# Reshaping a nanobody against an OmpR/PhoB-type domain

A methionine on a helix near the target's C-terminus sits amid a broad, mostly hydrophobic surface, where it meets both the framework and CDR3 of a nanobody. The target is an OmpR/PhoB-type domain-containing protein from Alicyclobacillus.

Target sequence: MRSGKEILLSDMEFRLLDELFRKRNQIVPTSDLIYALWNTVPTACRANLANLIYRLRNHLGDRSLIVSVHGVGYMLRVSQDYLERIVNQMVTMVVA

Starting nanobody: QVQLVESGGGLVQAGGSLRLSCAVSGRTSSITAMGWFRQAPGKEREFVATITWFFGVTLYADSVKGRFTISRDTAKNMVFLQMNSLKIEDTALYYCAVEWRPPGSSIYSKDGEIYWGQGTQVTVSS

Predicted complex (target, then binder):
């Protein structure tokens, strides 16, 4: 059962998204993400990060937006065309 | 599937400021964008500002650029419109709008729906 309180990204999911977005289309090393989110060594929190990535992918509704790069880290893959399309979608739907 | 309630409208002198708020409730799990539109008497409803929900990318109508700022609070399911340097021409009924998509759908998908609030009146006097 869904409820209104469970429908948004958690604070940590938004922080993860912000870190990936600031460096969008670039691989962000796992160690950098763990440090940014938990201020700790890379060997701590790897499972926590993997879980957070899984939840963020589900909540974004397009699993392909976050690319796992084996042995390196994660990347938010968004083109400028993609960004322009999503920001214009609401206006297009209303005006058309 | 979602309900929107606008607030913050009122009477203000030209040059003044107002901040509009919109609270969203219901099935908010797949909100992809929120925005503000307005309709002045005798005119068509026009676009004011929009913000993408997850990425925070904004778009403004030319008539309000530099004066209005849209923002969102994702923890509270709210969007705001800070209106500065108000002009008599800004007088209108302001509507909050939400773009909603089914869970799991792509943000490019044609399954999107727009939900509207009832509007809040902004009146700018000389």
């Amino acid at each position: 059962m869904r409820s209104g309180k469970e429908i948004l990204l958690s604070d940590m999911e938004f922080r993860l998204l912000d870190e990936l977005f600031r460096k969008r289309n670039q691989i962000v090393p796992t160690s950098d993400l763990i440090y940014a989110l938990w201020n700790t060594v890379p060997t701590a929190c790897r499972a926590n990060l993997a879980n957070l990535i899984y939840r963020l992918r589900n909540h974004l509704g397009d699993r392909s937006l976050i690319v796992s790069v084996h042995g390196v880290g994660y990347m938010l893959r968004v083109s400028q065309d993609y960004l322009e399309r999503i920001v214009n979608q609401m206006v297009t739907m209303v005006v058309a | 599937q979602v309900q929107l309630v606008e607030s913050g409208g009122g009477l203000v002198q030209a040059g003044g400021s107002l901040r509009l708020s919109c609270a969203v409730s219901g099935r908010t799990s797949s909100i992809t964008a929120m925005g503000w539109f307005r309709q002045a008497p005798g005119k068509e409803r026009e676009f004011v500002a929009t913000i993408t929900w997850f990425f925070g990318v904004t778009l403004y109508a030319d008539s309000v650029k530099g004066r209005f700022t849209i923002s969102r609070d994702t923890a509270k399911n709210m969007v705001f419109l800070q209106m500065n340097s108000l002009k008599i021409e800004d007088t209108a009924l302001y509507y909050c709008a939400v773009e909603w998509r089914p869970p799991g759908s792509s943000i490019y998908s044609k399954d999107g729906e727009i939900y509207w609030g009832q509007g809040t009146q902004v009146t700018v006097s000389s």

All structures and binding outcomes here are computed, not measured. Numbering runs sequentially along each chain rather than by an antibody scheme. Each step modifies the reference, meaning the best nanobody so far.

## Step 1: Val57Trp

Val57Trp in CDR2 is predicted to bind more weakly and is dropped. Valine rests against target Val87, whereas the tryptophan variant cannot be placed reliably. The indole may be too large for this spot.

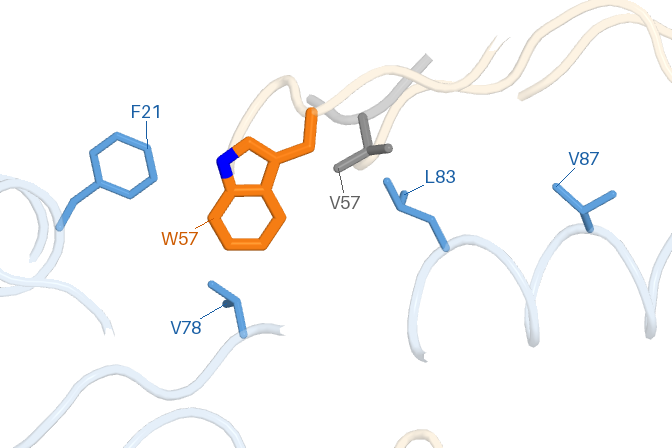
Val57Trp, with the old side chain gray, the new one orange, and target Phe21, Val78, Leu83 and Val87 blue. These views use one predicted model apiece and draw its polar contacts as dashes; the discussion ignores those that don't recur across predictions.

## Step 2: Phe55Leu

With Phe55Leu, also in CDR2, predicted binding weakens, so phenylalanine stays. Its ring occupies a hydrophobic pocket formed by target Leu17, Phe21, Leu76, Val78, Tyr82, Leu83 and Ile86. The variant's position is uncertain, but the smaller leucine probably underfills this pocket.

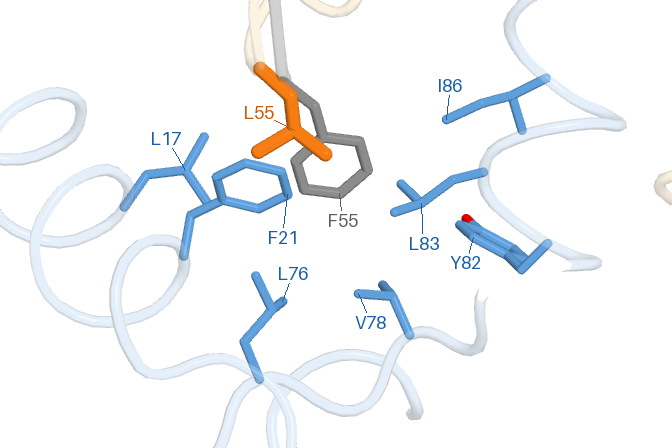
Phe55Leu, overlaid on the reference pose, among target Leu17, Phe21, Tyr82 and Ile86.

## Step 3: Phe54Trp

Phe54Trp leaves predicted binding about the same and is not kept. This CDR2 position retains target Leu9 and Leu60 while trading His59 for Phe14. Nearby, binder Phe55 exchanges target Ile86 for Leu65, and binder Val57 exchanges target Val87 for Leu83. The gains and losses may cancel.

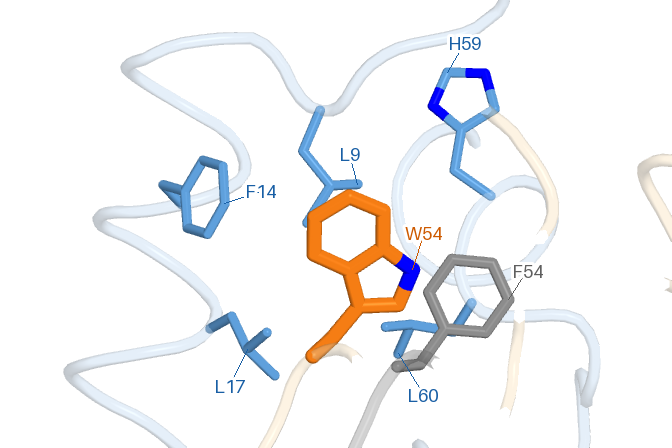
Phe54Trp beside target Leu9, Phe14, His59 and Leu60.

## Step 4: Gly104Tyr

The CDR3 replacement Gly104Tyr is predicted to bind about as tightly as the reference, which stands. Glycine only grazes target Gly61, while tyrosine leans on target Asn58, a contact that apparently adds little.

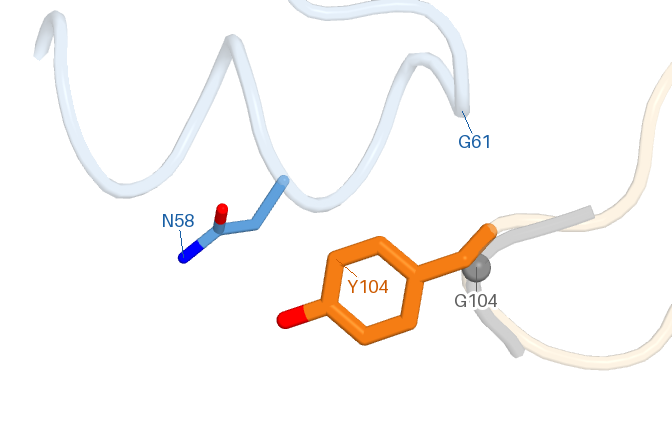
Gly104Tyr near target Asn58 and Gly61.

## Step 5: Thr52Val and Ile107Tyr

Together, Thr52Val and Ile107Tyr make no clear difference to predicted binding, and the pair is set aside. In CDR2, valine meets target Ile86 and Val87 just as the similarly shaped threonine does. In CDR3, tyrosine keeps target Ile86 but loses isoleucine's contact with Tyr82 and its backbone hydrogen bond to Gln89.

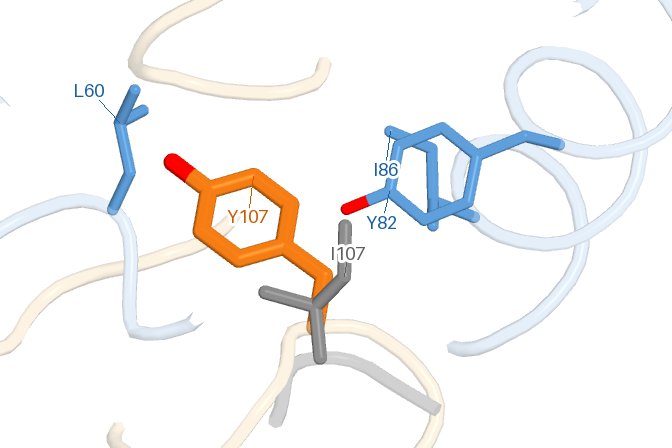
Ile107Tyr with target Leu60, Tyr82 and Ile86.

## Step 6: Phe55Trp

Phe55Trp is predicted to bind more weakly and is discarded. Phenylalanine sits in the pocket around target Phe21, but tryptophan yields no dependable model of the complex. Since a smaller and a larger hydrophobic residue both lose ground, the pocket seems to select for shape.

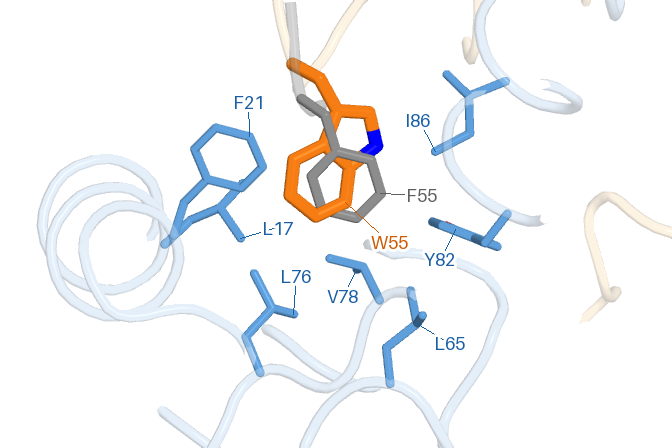
Phe55Trp among target Leu17, Phe21, Leu65 and Tyr82.

## Step 7: Phe54Lys and Gly112Ala

Combining Phe54Lys with Gly112Ala leaves modelled binding level, and neither is carried forward. Lysine keeps target Leu9, gives up Leu60 and hydrogen-bonds to the backbone of His59, so its aliphatic stem may partly stand in for the ring. In CDR3, alanine firms up a marginal contact with target Met93, while binder Glu99 loses its own contact there.

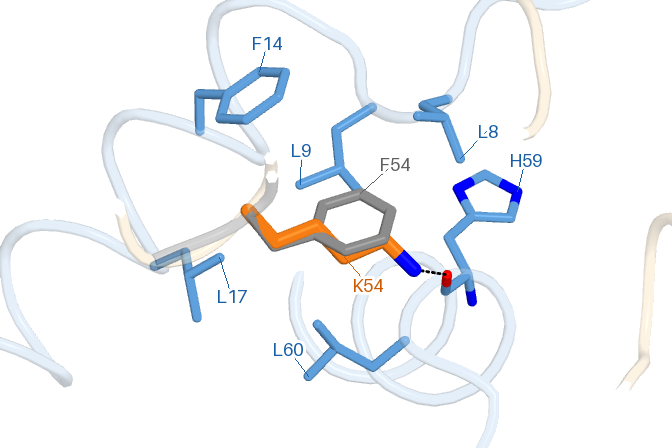
Phe54Lys beside target Leu9, His59 and Leu60.

## Step 8: Val57Thr

Predicted binding is essentially unchanged by Val57Thr, so valine remains. Contact with target Val87 becomes faint. Given the tryptophan result, size seems to matter more here than strict hydrophobicity.

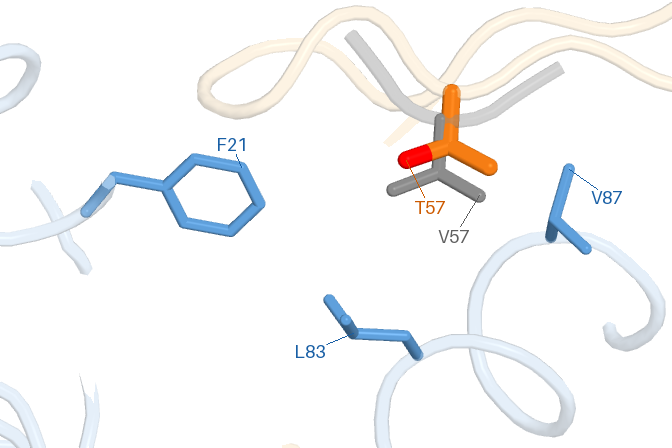
Val57Thr near target Phe21, Leu83 and Val87.

## Step 9: Ala97Met

The Ala97Met variant is predicted to bind more weakly and is dropped. Alanine, at the base of CDR3, lies against target Met90. The variant has no trustworthy placement, perhaps because the two methionines compete for space.

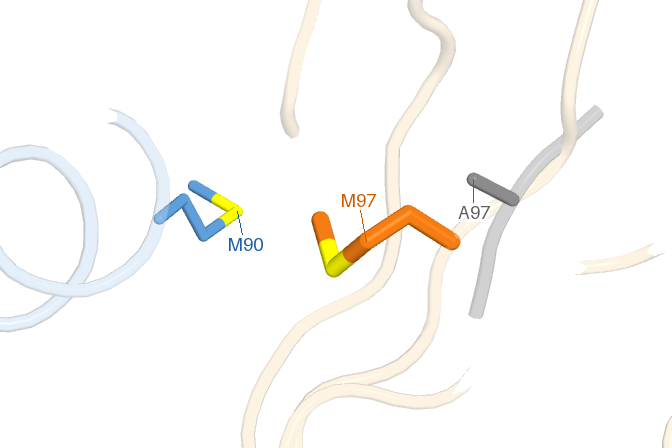
Ala97Met facing target Met90.

## Step 10: Trp53Glu

Trp53Glu in CDR2 weakens predicted binding, and tryptophan is retained. It only brushes target Phe14, and the variant's pose is uncertain, so the contacts do not explain the loss. The ring might support the loop's shape.

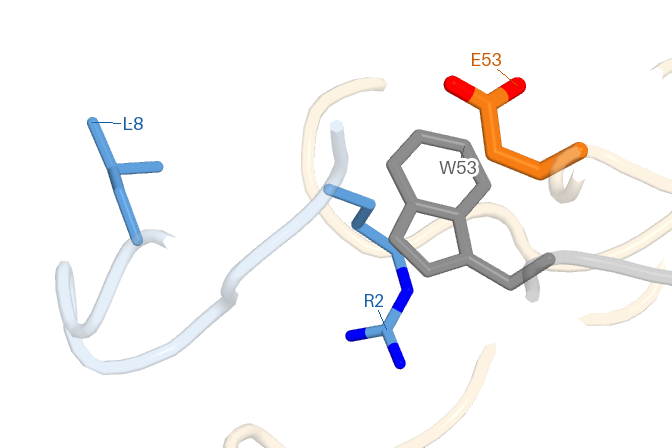
Trp53Glu with target Arg2 and Leu8.

## Step 11: Gly35Tyr

With Gly35Tyr in CDR1, the nanobody is predicted to bind more weakly, so glycine stays. It lies just within reach of target Met90, and the variant finds no convincing arrangement. An aromatic ring probably takes up room the target helix needs.

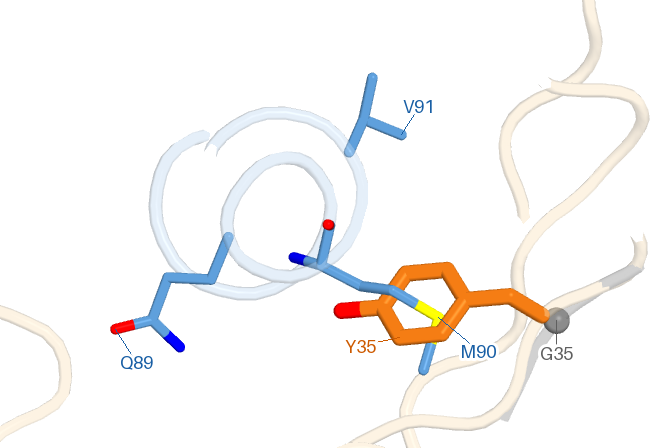
Gly35Tyr, overlaid on the reference pose, beside target Gln89, Met90 and Val91.

## Step 12: Ala33Trp

Ala33Trp, also in CDR1, gives weaker predicted binding and is discarded. Alanine skims target Met90, while the tryptophan complex cannot be modelled with confidence. As at binder positions 35 and 97, crowding is a plausible cause.

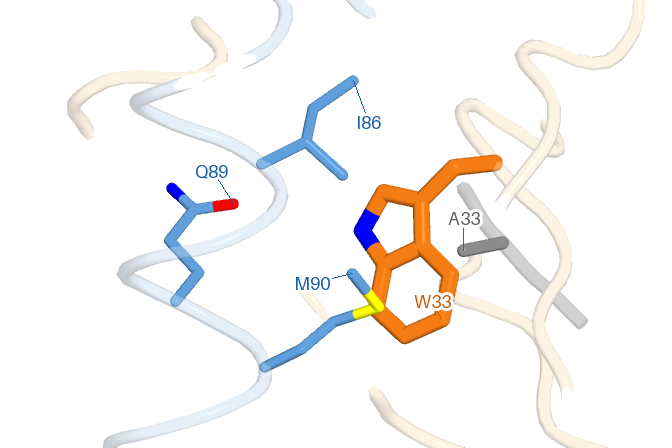
Ala33Trp near target Ile86, Gln89 and Met90.

## Step 13: Gly104Asn and Ile107Tyr

The CDR3 pair Gly104Asn and Ile107Tyr is predicted to bind more tightly and becomes the reference. Asparagine loses glycine's slight touch on target Gly61 and makes no consistent contact. Tyrosine preserves isoleucine's contacts with target Tyr82 and Ile86 and the backbone hydrogen bond to Gln89.

These contacts leave the gain unexplained. Neither replacement is tested alone, and Ile107Tyr also belongs to the neutral pair in step 5, so the credit goes to the combination.

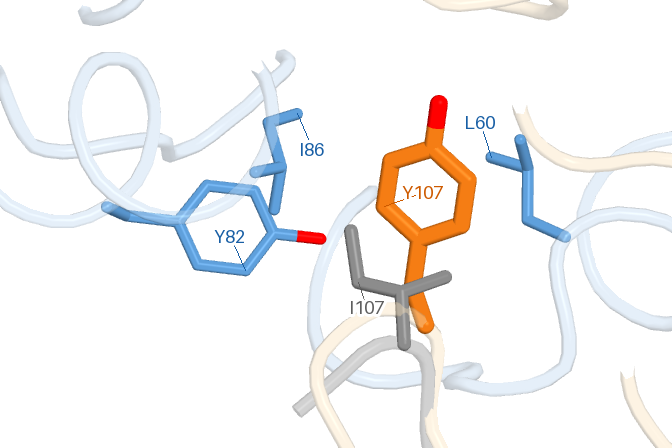
Ile107Tyr beside target Leu60, Tyr82 and Ile86.

## Step 14: Thr50Asp

Thr50Asp in CDR2 is predicted to bind far more weakly and is rejected. In the reference, threonine sits against target Val87; with aspartate, no reliable complex emerges. Burying a carboxylate against a hydrophobic helix likely strips away its water without offering a compensating partner.

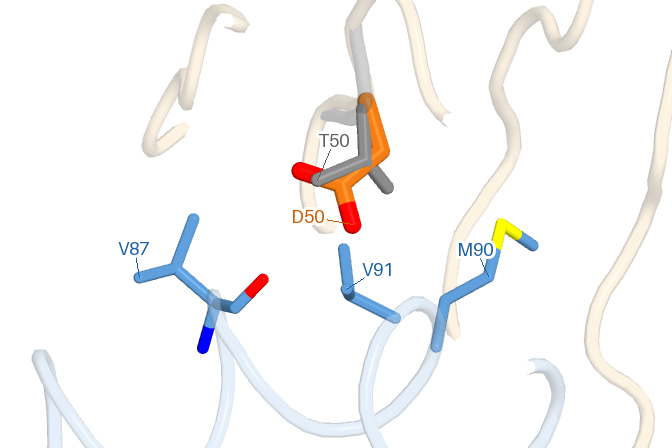
Thr50Asp, overlaid on the reference pose, with target Val87, Met90 and Val91.

## Step 15: Tyr108Lys

Tyr108Lys in CDR3 tightens predicted binding and joins the reference. Tyrosine lies against target Tyr82 and Arg85, whereas lysine reaches target Asp62, suggesting a benefit from pairing opposite charges. Elsewhere, binder Ser29 gains contact with target Glu6, and binder Leu59 with target Val87.

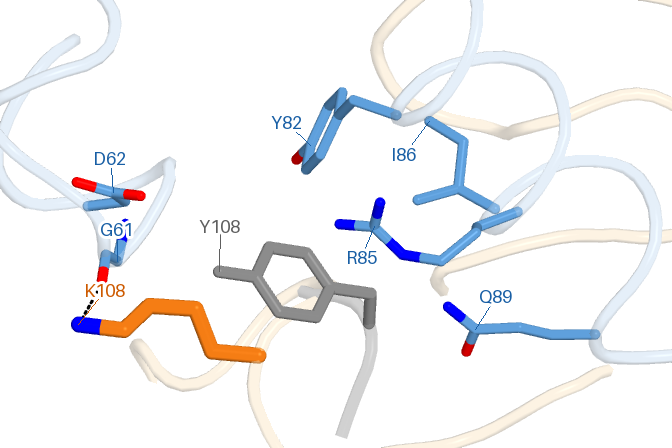
Tyr108Lys among target Asp62, Tyr82 and Arg85.

## Step 16: Ser106Gly

Adding Ser106Gly in CDR3 gives a design that is predicted to bind more tightly, and it is kept. Serine lightly touches target Leu60 and Gly61. Glycine does the same and also grazes His59, which binder Asn104 now contacts. A smaller, more flexible residue may let the loop settle closer.

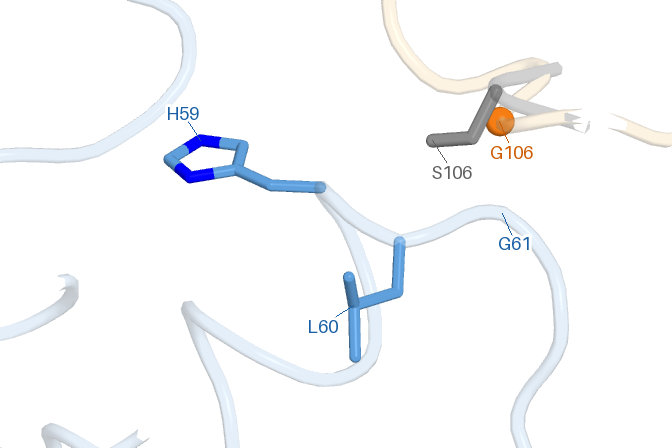
Ser106Gly beside target His59, Leu60 and Gly61.

## The design with Gly104Asn, Ser106Gly, Ile107Tyr and Tyr108Lys

Best design: QVQLVESGGGLVQAGGSLRLSCAVSGRTSSITAMGWFRQAPGKEREFVATITWFFGVTLYADSVKGRFTISRDTAKNMVFLQMNSLKIEDTALYYCAVEWRPPNSGYKSKDGEIYWGQGTQVTVSS

With these replacements, all in CDR3, the nanobody is predicted to bind far more tightly than the starting design, and its interface is modelled with confidence. Binder Lys108 forms a salt bridge with target Asp62, and binder Asn104 rests against target Asn58 and His59.

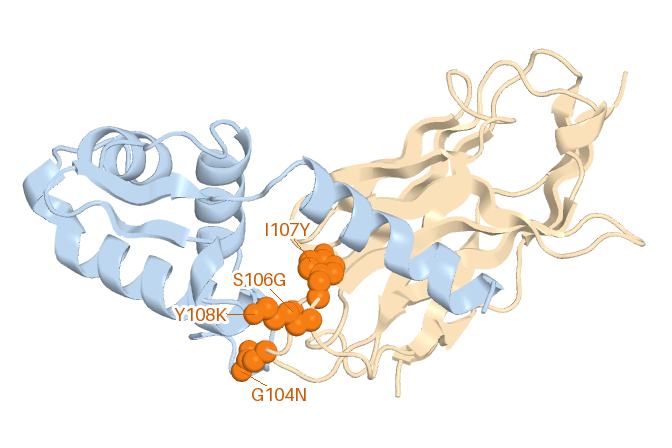
The final complex, with the target pale blue, the binder pale orange and the replaced side chains as orange spheres.

## What this target wants from a binder

The predictions favor a closely fitted hydrophobic core. Binder Phe55 fills the pocket around target Phe21 and is preferred to leucine or tryptophan. Binder Phe37, Phe47, Ile114 and Trp116 cover the target helix from Met90 to Val94, although alternatives there are untested.

Facing target Val87, the models favor compact, uncharged side chains such as threonine or valine at binder positions 50, 52 and 57. Facing target Met90, they favor the existing glycine and alanines at binder positions 33, 35 and 97. They disfavor added bulk at those three sites and at 57, and acidic residues at 50 and 53, while position 54 appears more tolerant.

The predicted gains come from CDR3, beside the target stretch from Asn58 to Asp62. There the models favor binder Asn104 together with Tyr107, glycine at 106, and a positive side chain at 108 within reach of target Asp62.